Sequence changes in a nanobody against an Aeromonadaceae universal stress protein

The target, a universal stress protein from Aeromonadaceae or possibly one domain of it, has this sequence: MFKEILLPLDFEHQDLYAQVVESALRLCHPEGRIHLLYVNPSRVHHAAAPFYSEELLKKQDQAIRDRLEEFMQHHIPAEHRGRLETRHGVVYDTILARAKKLAVNLIIMPASRPGAETYLLGSNSSKVVRHADCAVLVVR

The starting binder, a 115-residue nanobody, has this sequence: QLQLVESGGGLVQAGGSMRLSCAASRNIVADPIGWHRQAPGKQRELVAKIFLSYTEYADSVKGRFTISRDNTKNTVYLQMNSLKVEDTAVYYCAAQEIFSGPKYWGQGTQVTVSS

Backbone model:
């Protein structure tokens, strides 16, 4: 049973998140907390695109946050709701930093979407597994 | 609280093209939006989905269909090229709860591809 669980949210693997949530709830200590983290890579990966409007980015951030709040309310029981955080940055690096700051003891992530005839971990889940100081569960 | 209205369906010859539109009653910039279709006697299936910069296509339409979005008009489009008789269906626009399945549905628009 884990008291502090981190769910990094990945919009590329949305179809696995019913299983991610189920795993979190089954493994969550009765007094435990489930934290949600979305890392938006857009500012990092688009650093060479200086024409992004701050107003546009703020609207996108707020809309994403509103949807993540809906997700938490619909899928995480009130007694297990931890932090909901949105961050900009390098995805795996931000996951690892927040896991350490929140003192989580379990990270639950989806595996990469399988390519045709290939079963690989995505680059973010692979790097989190290699570098985390806590248990990591990868959901297929 | 979210209404979706499809338009652009009709009759088209095989090999032809058609564009479907899905107008939303509010801003959909952070909502996953998809096109689904239901042929007679078949289950409804996902055709294409768009969310932020991510797109997804059914294998049967890859390379022929393109989903796109105009956030200034709260509208999602499905460009359908190289149409086949088996593309004949009622096409539905759907909005989903994030990380979940469809929650809001349009009433559908008929697409008929004649040989």
């Amino acid at each position: 049973m884990f008291k502090e669980i981190l769910l990094p949210l990945d919009f590329e693997h949305q179809d696995l998140y019913a299983q991610v949530v189920e795993s979190a709830l089954r493994l969550c200590h009765p007094e435990g907390r489930i934290h949600l983290l979305y890392v938006n890579p857009s500012r990092v990966h688009h650093a060479a695109a200086p024409f992004y409007s701050e107003e546009l980015l703020k609207k996108q951030d707020q809309a994403i946050r509103d949807r993540l709040e809906e997700f938490m309310q619909h899928h995480i029981p009130a007694e297990h709701r931890g932090r909901l955080e949105t961050r900009h940055g390098v995805v795996y690096d931000t996951i690892l930093a927040r896991a350490k700051k929140l003192a989580v003891n379990l990270i639950i992530m989806p595996a990469s979407r399988p390519g045709a005839e290939t079963y690989l971990l995505g680059s973010n889940s692979s790097k989190v597994v290699r570098h985390a100081d806590c248990a990591v569960l990868v959901v297929r | 609280q979210l209404q979706l209205v499809e338009s652009g369906g009709g009759l088209v010859q095989a090999g032809g093209s058609m564009r479907l539109s899905c107008a939303a009653s509010r801003n959909i910039v952070a909502d996953p939006i998809g096109w689904h279709r239901q042929a007679p006697g078949k289950q409804r299936e996902l055709v294409a989905k768009i969310f932020l910069s991510y797109t997804e296509y059914a294998d049967s339409v890859k390379g022929r269909f393109t989903i796109s979005r105009d956030n200034t008009k709260n509208t999602v489009y499905l460009q359908m090229n190289s149409l086949k008789v088996e593309d004949t269906a009622v096409y539905y626009c759907a909005a989903q709860e994030i990380f979940s399945g469809p929650k809001y549905w349009g009433q559908g628009t008929q697409v008929t591809v004649s040989s």

The site spans a strand and loop at target residues Leu9 to Glu12, nearby Gln14, a strand carrying Tyr38 and Pro41, loop residues His45 and Tyr52, and a helical surface from Leu56 to His75. Numbering is sequential along each chain and follows no antibody scheme. All structures are computed, and every statement about binding is a prediction drawn from them, not a measurement.

Round 1 makes p.Tyr54Val in the binder's CDR2, and the variant ranks worse than the starting design. A large aromatic side chain gives way to a small branched one. Neither design is placed reliably on the target, so contacts cannot explain the difference.

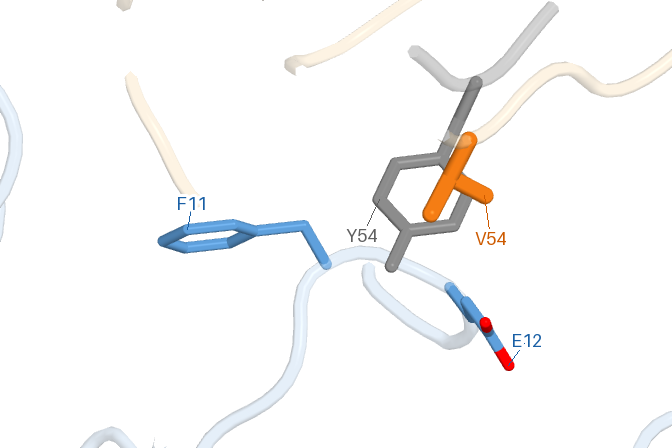
Binder change p.Tyr54Val, with the old side chain in gray, the new one in orange, and target Phe11 and Glu12 in blue. Here and below, any dashes link polar atoms that lie close in one sampled model; the text goes by what most predictions agree on, which may be fewer bonds.

Round 2 pairs p.Tyr54Val with p.Glu56Tyr, also in CDR2, and is predicted to weaken binding. The second change removes a negative charge and puts an aromatic ring back into the loop, but the binding geometry remains uncertain.

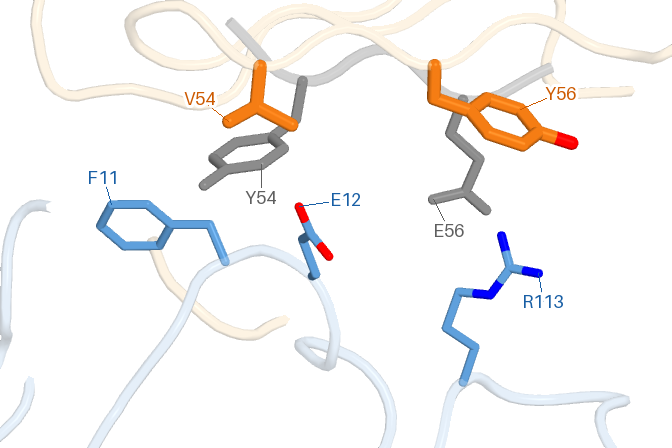
Changes p.Tyr54Val and p.Glu56Tyr with target Phe11, Glu12 and Arg113.

In round 3, p.Phe99Tyr in CDR3 gives what is expected to be a weaker binder. The ring gains only a hydroxyl, a group that can be costly to bury, although no dependable pose exists to show whether it is buried here.

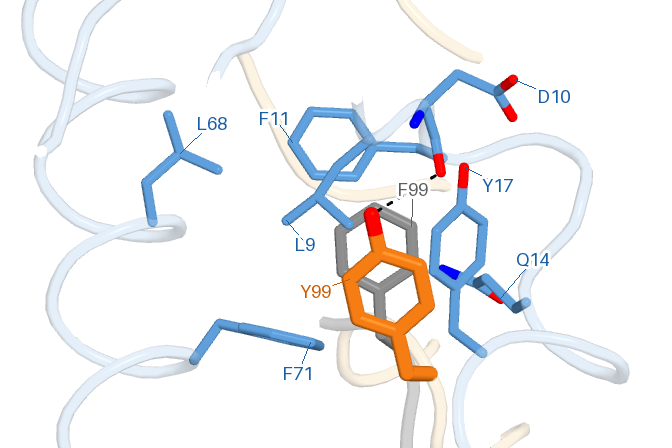
Change p.Phe99Tyr among target Leu9, Asp10, Phe11, Gln14, Tyr17, Leu68 and Phe71.

Round 4 tries p.Phe99Lys, which also ranks worse. A flexible, charged chain replaces the hydrophobic ring, again with no trustworthy contacts to interpret. The starting design remains the running best.

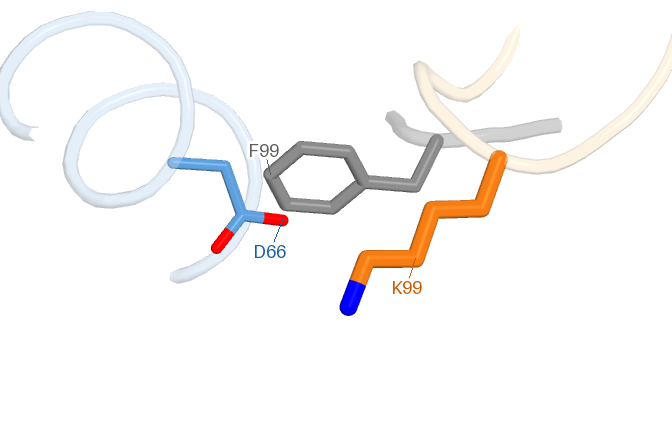
Change p.Phe99Lys near target Asp66, with the old binder laid onto the new pose.

Round 5 combines p.Ser53Pro and p.Tyr54Arg in CDR2 and is predicted to strengthen binding. The binder now adopts a well-defined pose, in which its Pro53 grazes target Ser42 and Leu57 and its Arg54 rests against target Pro41. Proline restricts the backbone and may hold the loop in a suitable shape, but this round does not separate the two changes. Both are carried forward.

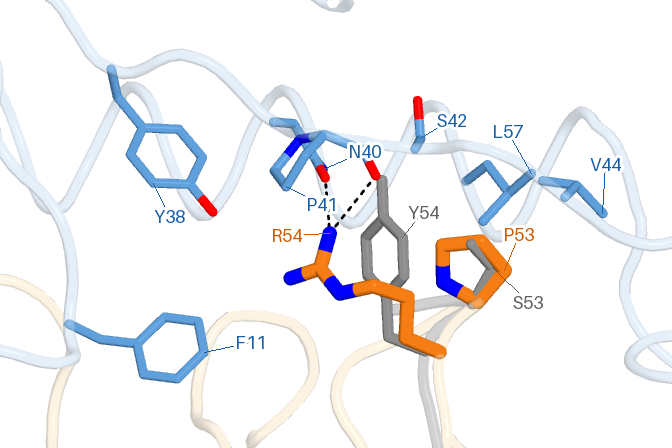
Changes p.Ser53Pro and p.Tyr54Arg with target Phe11, Tyr38, Pro41, Ser42 and Leu57, the old binder laid onto the new pose.

Round 6 introduces p.Glu97Lys in CDR3, and the variant ranks better, becoming the running best. Binder Glu97 lies against target Arg67 and makes a backbone hydrogen bond to target Gln14. Lys97 keeps the Arg67 contact and forms a salt bridge with target Glu70, which may offset the cost of bringing two positive charges together.

The rest of the interface also shifts. Binder Arg54 gains a salt bridge with target Asp10 and contact with target Phe11, and binder Phe99 takes up a backbone hydrogen bond to Gln14. Binder Ala30 and Gln96 lose their packing against target Ile64 and Gln14, respectively. The benefit may therefore extend beyond the new lysine's own contacts.

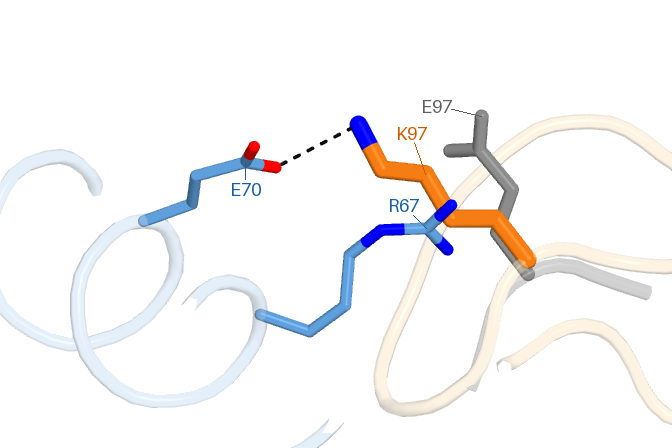
Change p.Glu97Lys beside target Arg67 and Glu70.

In round 7, p.Ala30Phe in CDR1 and p.Ile50Met in CDR2 are predicted to diminish binding sharply. In the running best, binder Ala30 sits against target Ala63 and Arg67, with a backbone hydrogen bond to the latter, while binder Ile50 only brushes target Tyr52. The variant has no reliable pose. A phenyl ring may be too bulky so close to the helix, though the methionine could also contribute.

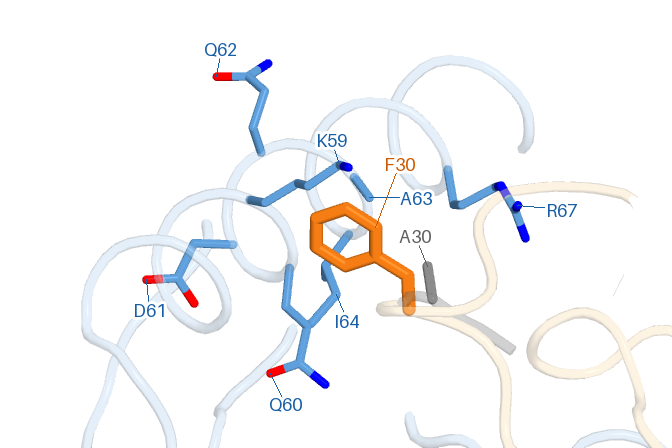
Change p.Ala30Phe, laid onto the earlier design's pose, with target Lys59 to Ile64 and Arg67.

Round 8 makes p.Asn27Arg in CDR1 together with p.Arg54Tyr, and the result ranks far worse. Binder Asn27 has only marginal contact with target Lys59. Binder Arg54 is much more involved, forming salt bridges with target Asp10 and Glu12, hydrogen bonding to Tyr38, and lying against Phe11 and Pro41. Tyrosine cannot supply those salt bridges, but the variant's placement is uncertain and neither change is isolated.

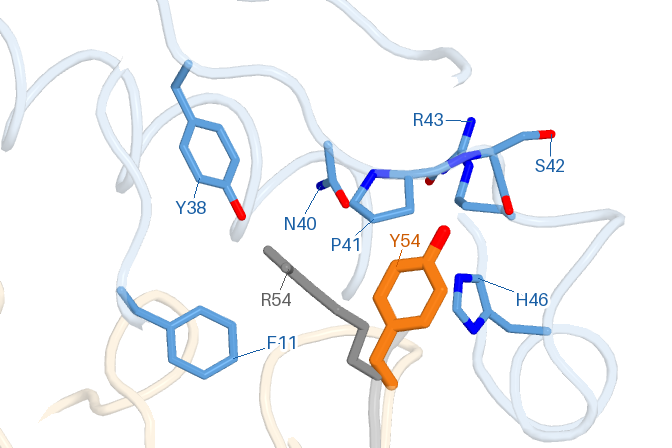
Change p.Arg54Tyr, laid onto the earlier design's pose, with target Phe11, Tyr38, Asn40 to Arg43 and His46.

With p.Phe99Arg, the round 9 variant is expected to be a much weaker binder. Binder Phe99 occupies a largely hydrophobic pocket formed by target Leu9, Asp10, Tyr38, Ile64, Arg67, Leu68 and Phe71. With arginine there, the binder no longer settles into a clear pose. The pocket probably needs a nonpolar ring and tolerates added polarity poorly, which also agrees with the tyrosine and lysine results.

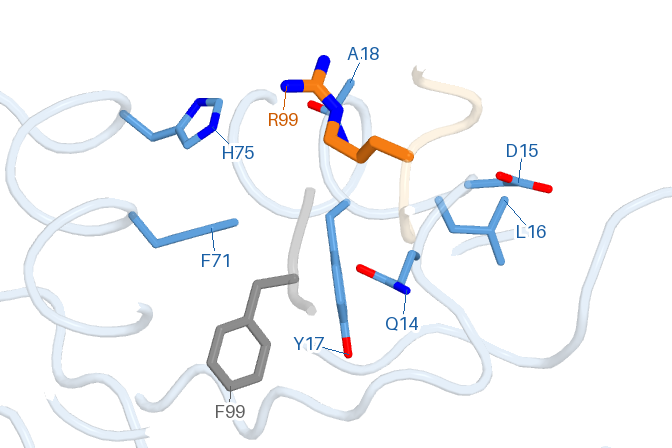
Change p.Phe99Arg, laid onto the earlier design's pose, with target Gln14 to Ala18, Phe71 and His75.

Round 10 tests p.Pro53Ser alone, which is predicted to weaken binding greatly. Binder Pro53 only skims target Asn40, Pro41 and Ala48, whereas Ser53 makes a hydrogen bond to target Ser42. Alongside that new bond, binder Leu52 moves from target Tyr52 to Gln60 and Ile64, binder Phe51 leaves target Ile64, and binder Ala30 loses its packing against target Arg67. Proline's value thus seems to lie in shaping the loop and positioning its neighbors more than in direct contact.

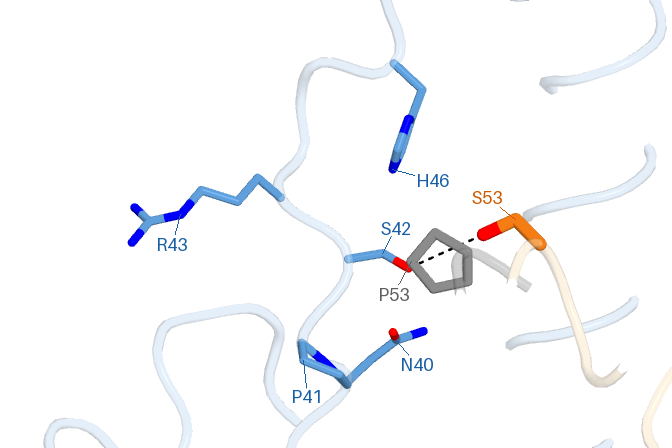
Change p.Pro53Ser with target Asn40, Pro41, Ser42, Arg43 and His46.

Round 11 applies p.Phe99Met and p.Ser100Glu in CDR3, and the pair ranks far worse. In the running best, binder Phe99 fills its pocket, and both it and Ser100 make backbone hydrogen bonds to target Gln14. The variant cannot be positioned with confidence. Methionine is hydrophobic but may fill the pocket less well than a flat ring, and the neighboring negative charge may carry its own cost.

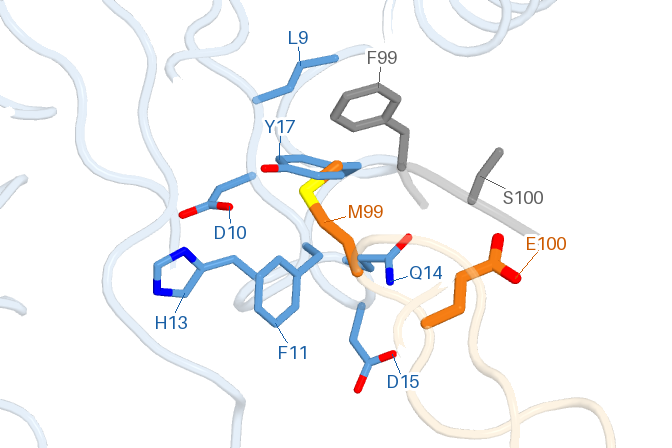
Changes p.Phe99Met and p.Ser100Glu, laid onto the earlier design's pose, with target Leu9 to Phe11, His13 to Asp15 and Tyr17.

In round 12, p.Asn27Tyr with p.Ser100Thr is predicted to diminish binding substantially. Before the changes, binder Asn27 just reaches target Lys59, and binder Ser100 has its backbone hydrogen bond to target Gln14. Afterward the pose is unresolved. Both replacements add bulk, but these sparse contacts do not explain so large a drop.

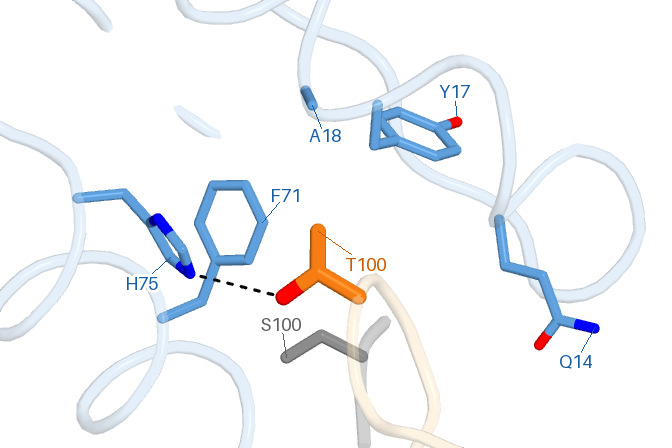
Change p.Ser100Thr with target Gln14, Tyr17, Ala18, Phe71 and His75.

Round 13 joins p.Asn27Thr with p.Gln96Asp in CDR3, yielding what is expected to be a far weaker binder. The original binder residues make only glancing contact, Asn27 with target Lys59 and Gln96 with target Gln14, yet the variant lacks a dependable pose. An effect on loop shape is possible, although the contacts offer no explanation.

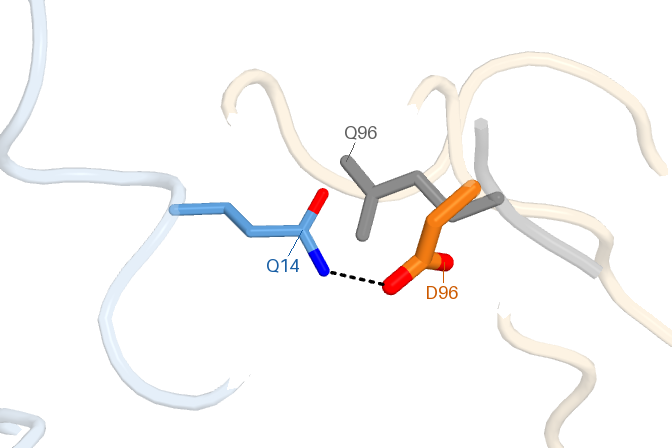
Change p.Gln96Asp next to target Gln14.

Round 14 makes p.Val29Lys in CDR1 and p.Lys97Glu, and the variant ranks far worse. Binder Val29 lies against target Lys59 and Gln60, with a backbone hydrogen bond to Gln60, while binder Lys97 pairs with target Glu70. No clear pose survives the changes. A lysine at position 29 could be repelled by target Lys59, and the glutamate undoes the favorable change of round 6, so both may contribute.

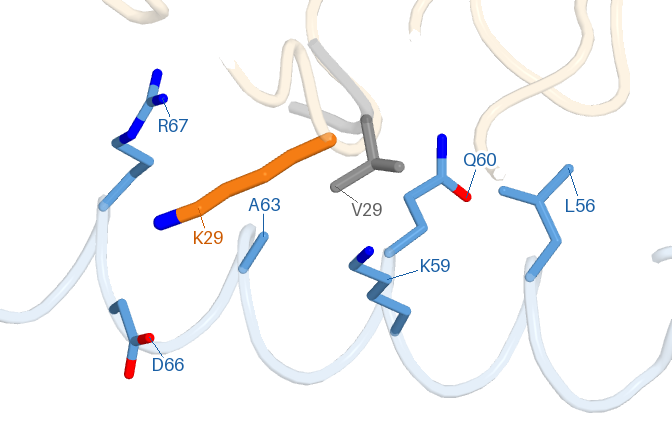
Change p.Val29Lys, laid onto the earlier design's pose, with target Leu56, Lys59, Gln60, Ala63, Asp66 and Arg67.

Round 15 combines p.Pro32Leu in CDR1 with p.Arg54Val and is predicted to boost binding over the round 6 design, which it replaces as the running best. Binder Leu32 contacts target Phe11, as the proline does before it. Binder Val54 also stays against Phe11 but gives up the arginine's salt bridges, hydrogen bond and contact with target Pro41.

Elsewhere, binder Lys49 gains a salt bridge with target Glu12, binder Gln96 regains its packing against target Gln14, and binder Ile98 trades target Tyr38 for Ile64. The salt bridges from binder Asp31 to target Arg67 and from binder Lys97 to target Glu70 disappear. A better hydrophobic fit around Phe11 may outweigh these polar losses, although neither change can be credited alone. Valine at position 54 ranks worse in round 1, so its suitability appears to depend on the surrounding sequence.

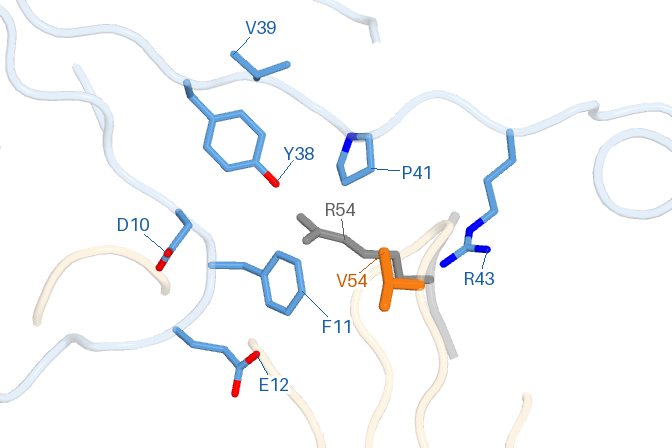
Change p.Arg54Val with target Asp10, Phe11, Glu12, Tyr38, Val39, Pro41 and Arg43.

In round 16, p.Pro53Leu ranks far worse. Binder Pro53 now rests against target His45, and the leucine variant has no well-defined placement. Since both a small polar residue and a larger hydrophobic one fare badly here, proline's backbone constraint is the likely requirement.

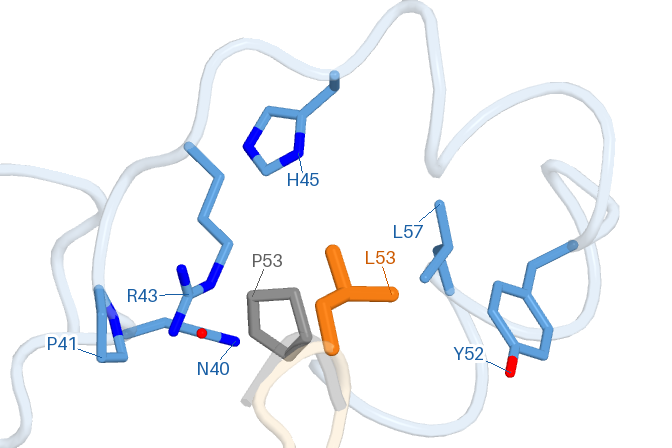
Change p.Pro53Leu, laid onto the earlier design's pose, with target Asn40, Pro41, Arg43, His45, Tyr52 and Leu57.

The overall best is the round 15 design, which differs from the start by p.Pro32Leu, p.Ser53Pro, p.Tyr54Val and p.Glu97Lys. It ranks far better than the start and has a confidently predicted interface.

Its sequence is: QLQLVESGGGLVQAGGSMRLSCAASRNIVADLIGWHRQAPGKQRELVAKIFLPVTEYADSVKGRFTISRDNTKNTVYLQMNSLKVEDTAVYYCAAQKIFSGPKYWGQGTQVTVSS

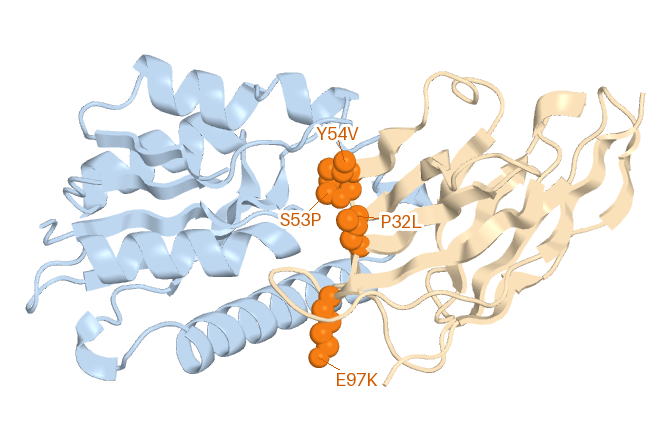
The whole final complex, with the target in pale blue, the binder in pale orange, and side chains that differ from the start as orange spheres.

Against this target, the predictions favor a binder that covers two adjoining hydrophobic features. One is the pocket lined by target Leu9, Tyr38, Leu68 and Phe71, which takes binder Phe99. The other is target Phe11, surrounded by binder Leu32, Phe51, Val54 and Ile98. Along the target helix, compact binder residues Val29 and Ala30 meet Gln60 and Ala63, and binder Val29 and Leu52 make backbone hydrogen bonds to Gln60. Target Tyr52 is covered by binder Leu52 and framework residues Arg69 and Asn71.

The predictions also favor proline at binder position 53 and lysine over glutamate at position 97, even though the best design lacks the bridge to target Glu70 and instead has one from binder Lys49 to target Glu12. They argue most directly against replacing binder Pro53 or putting a polar or charged group at position 99. With less certainty, because the changes come in pairs, they disfavor bulk at binder position 30, positive charge at 29, acidic residues at 96 and 100, and replacement of Asn27.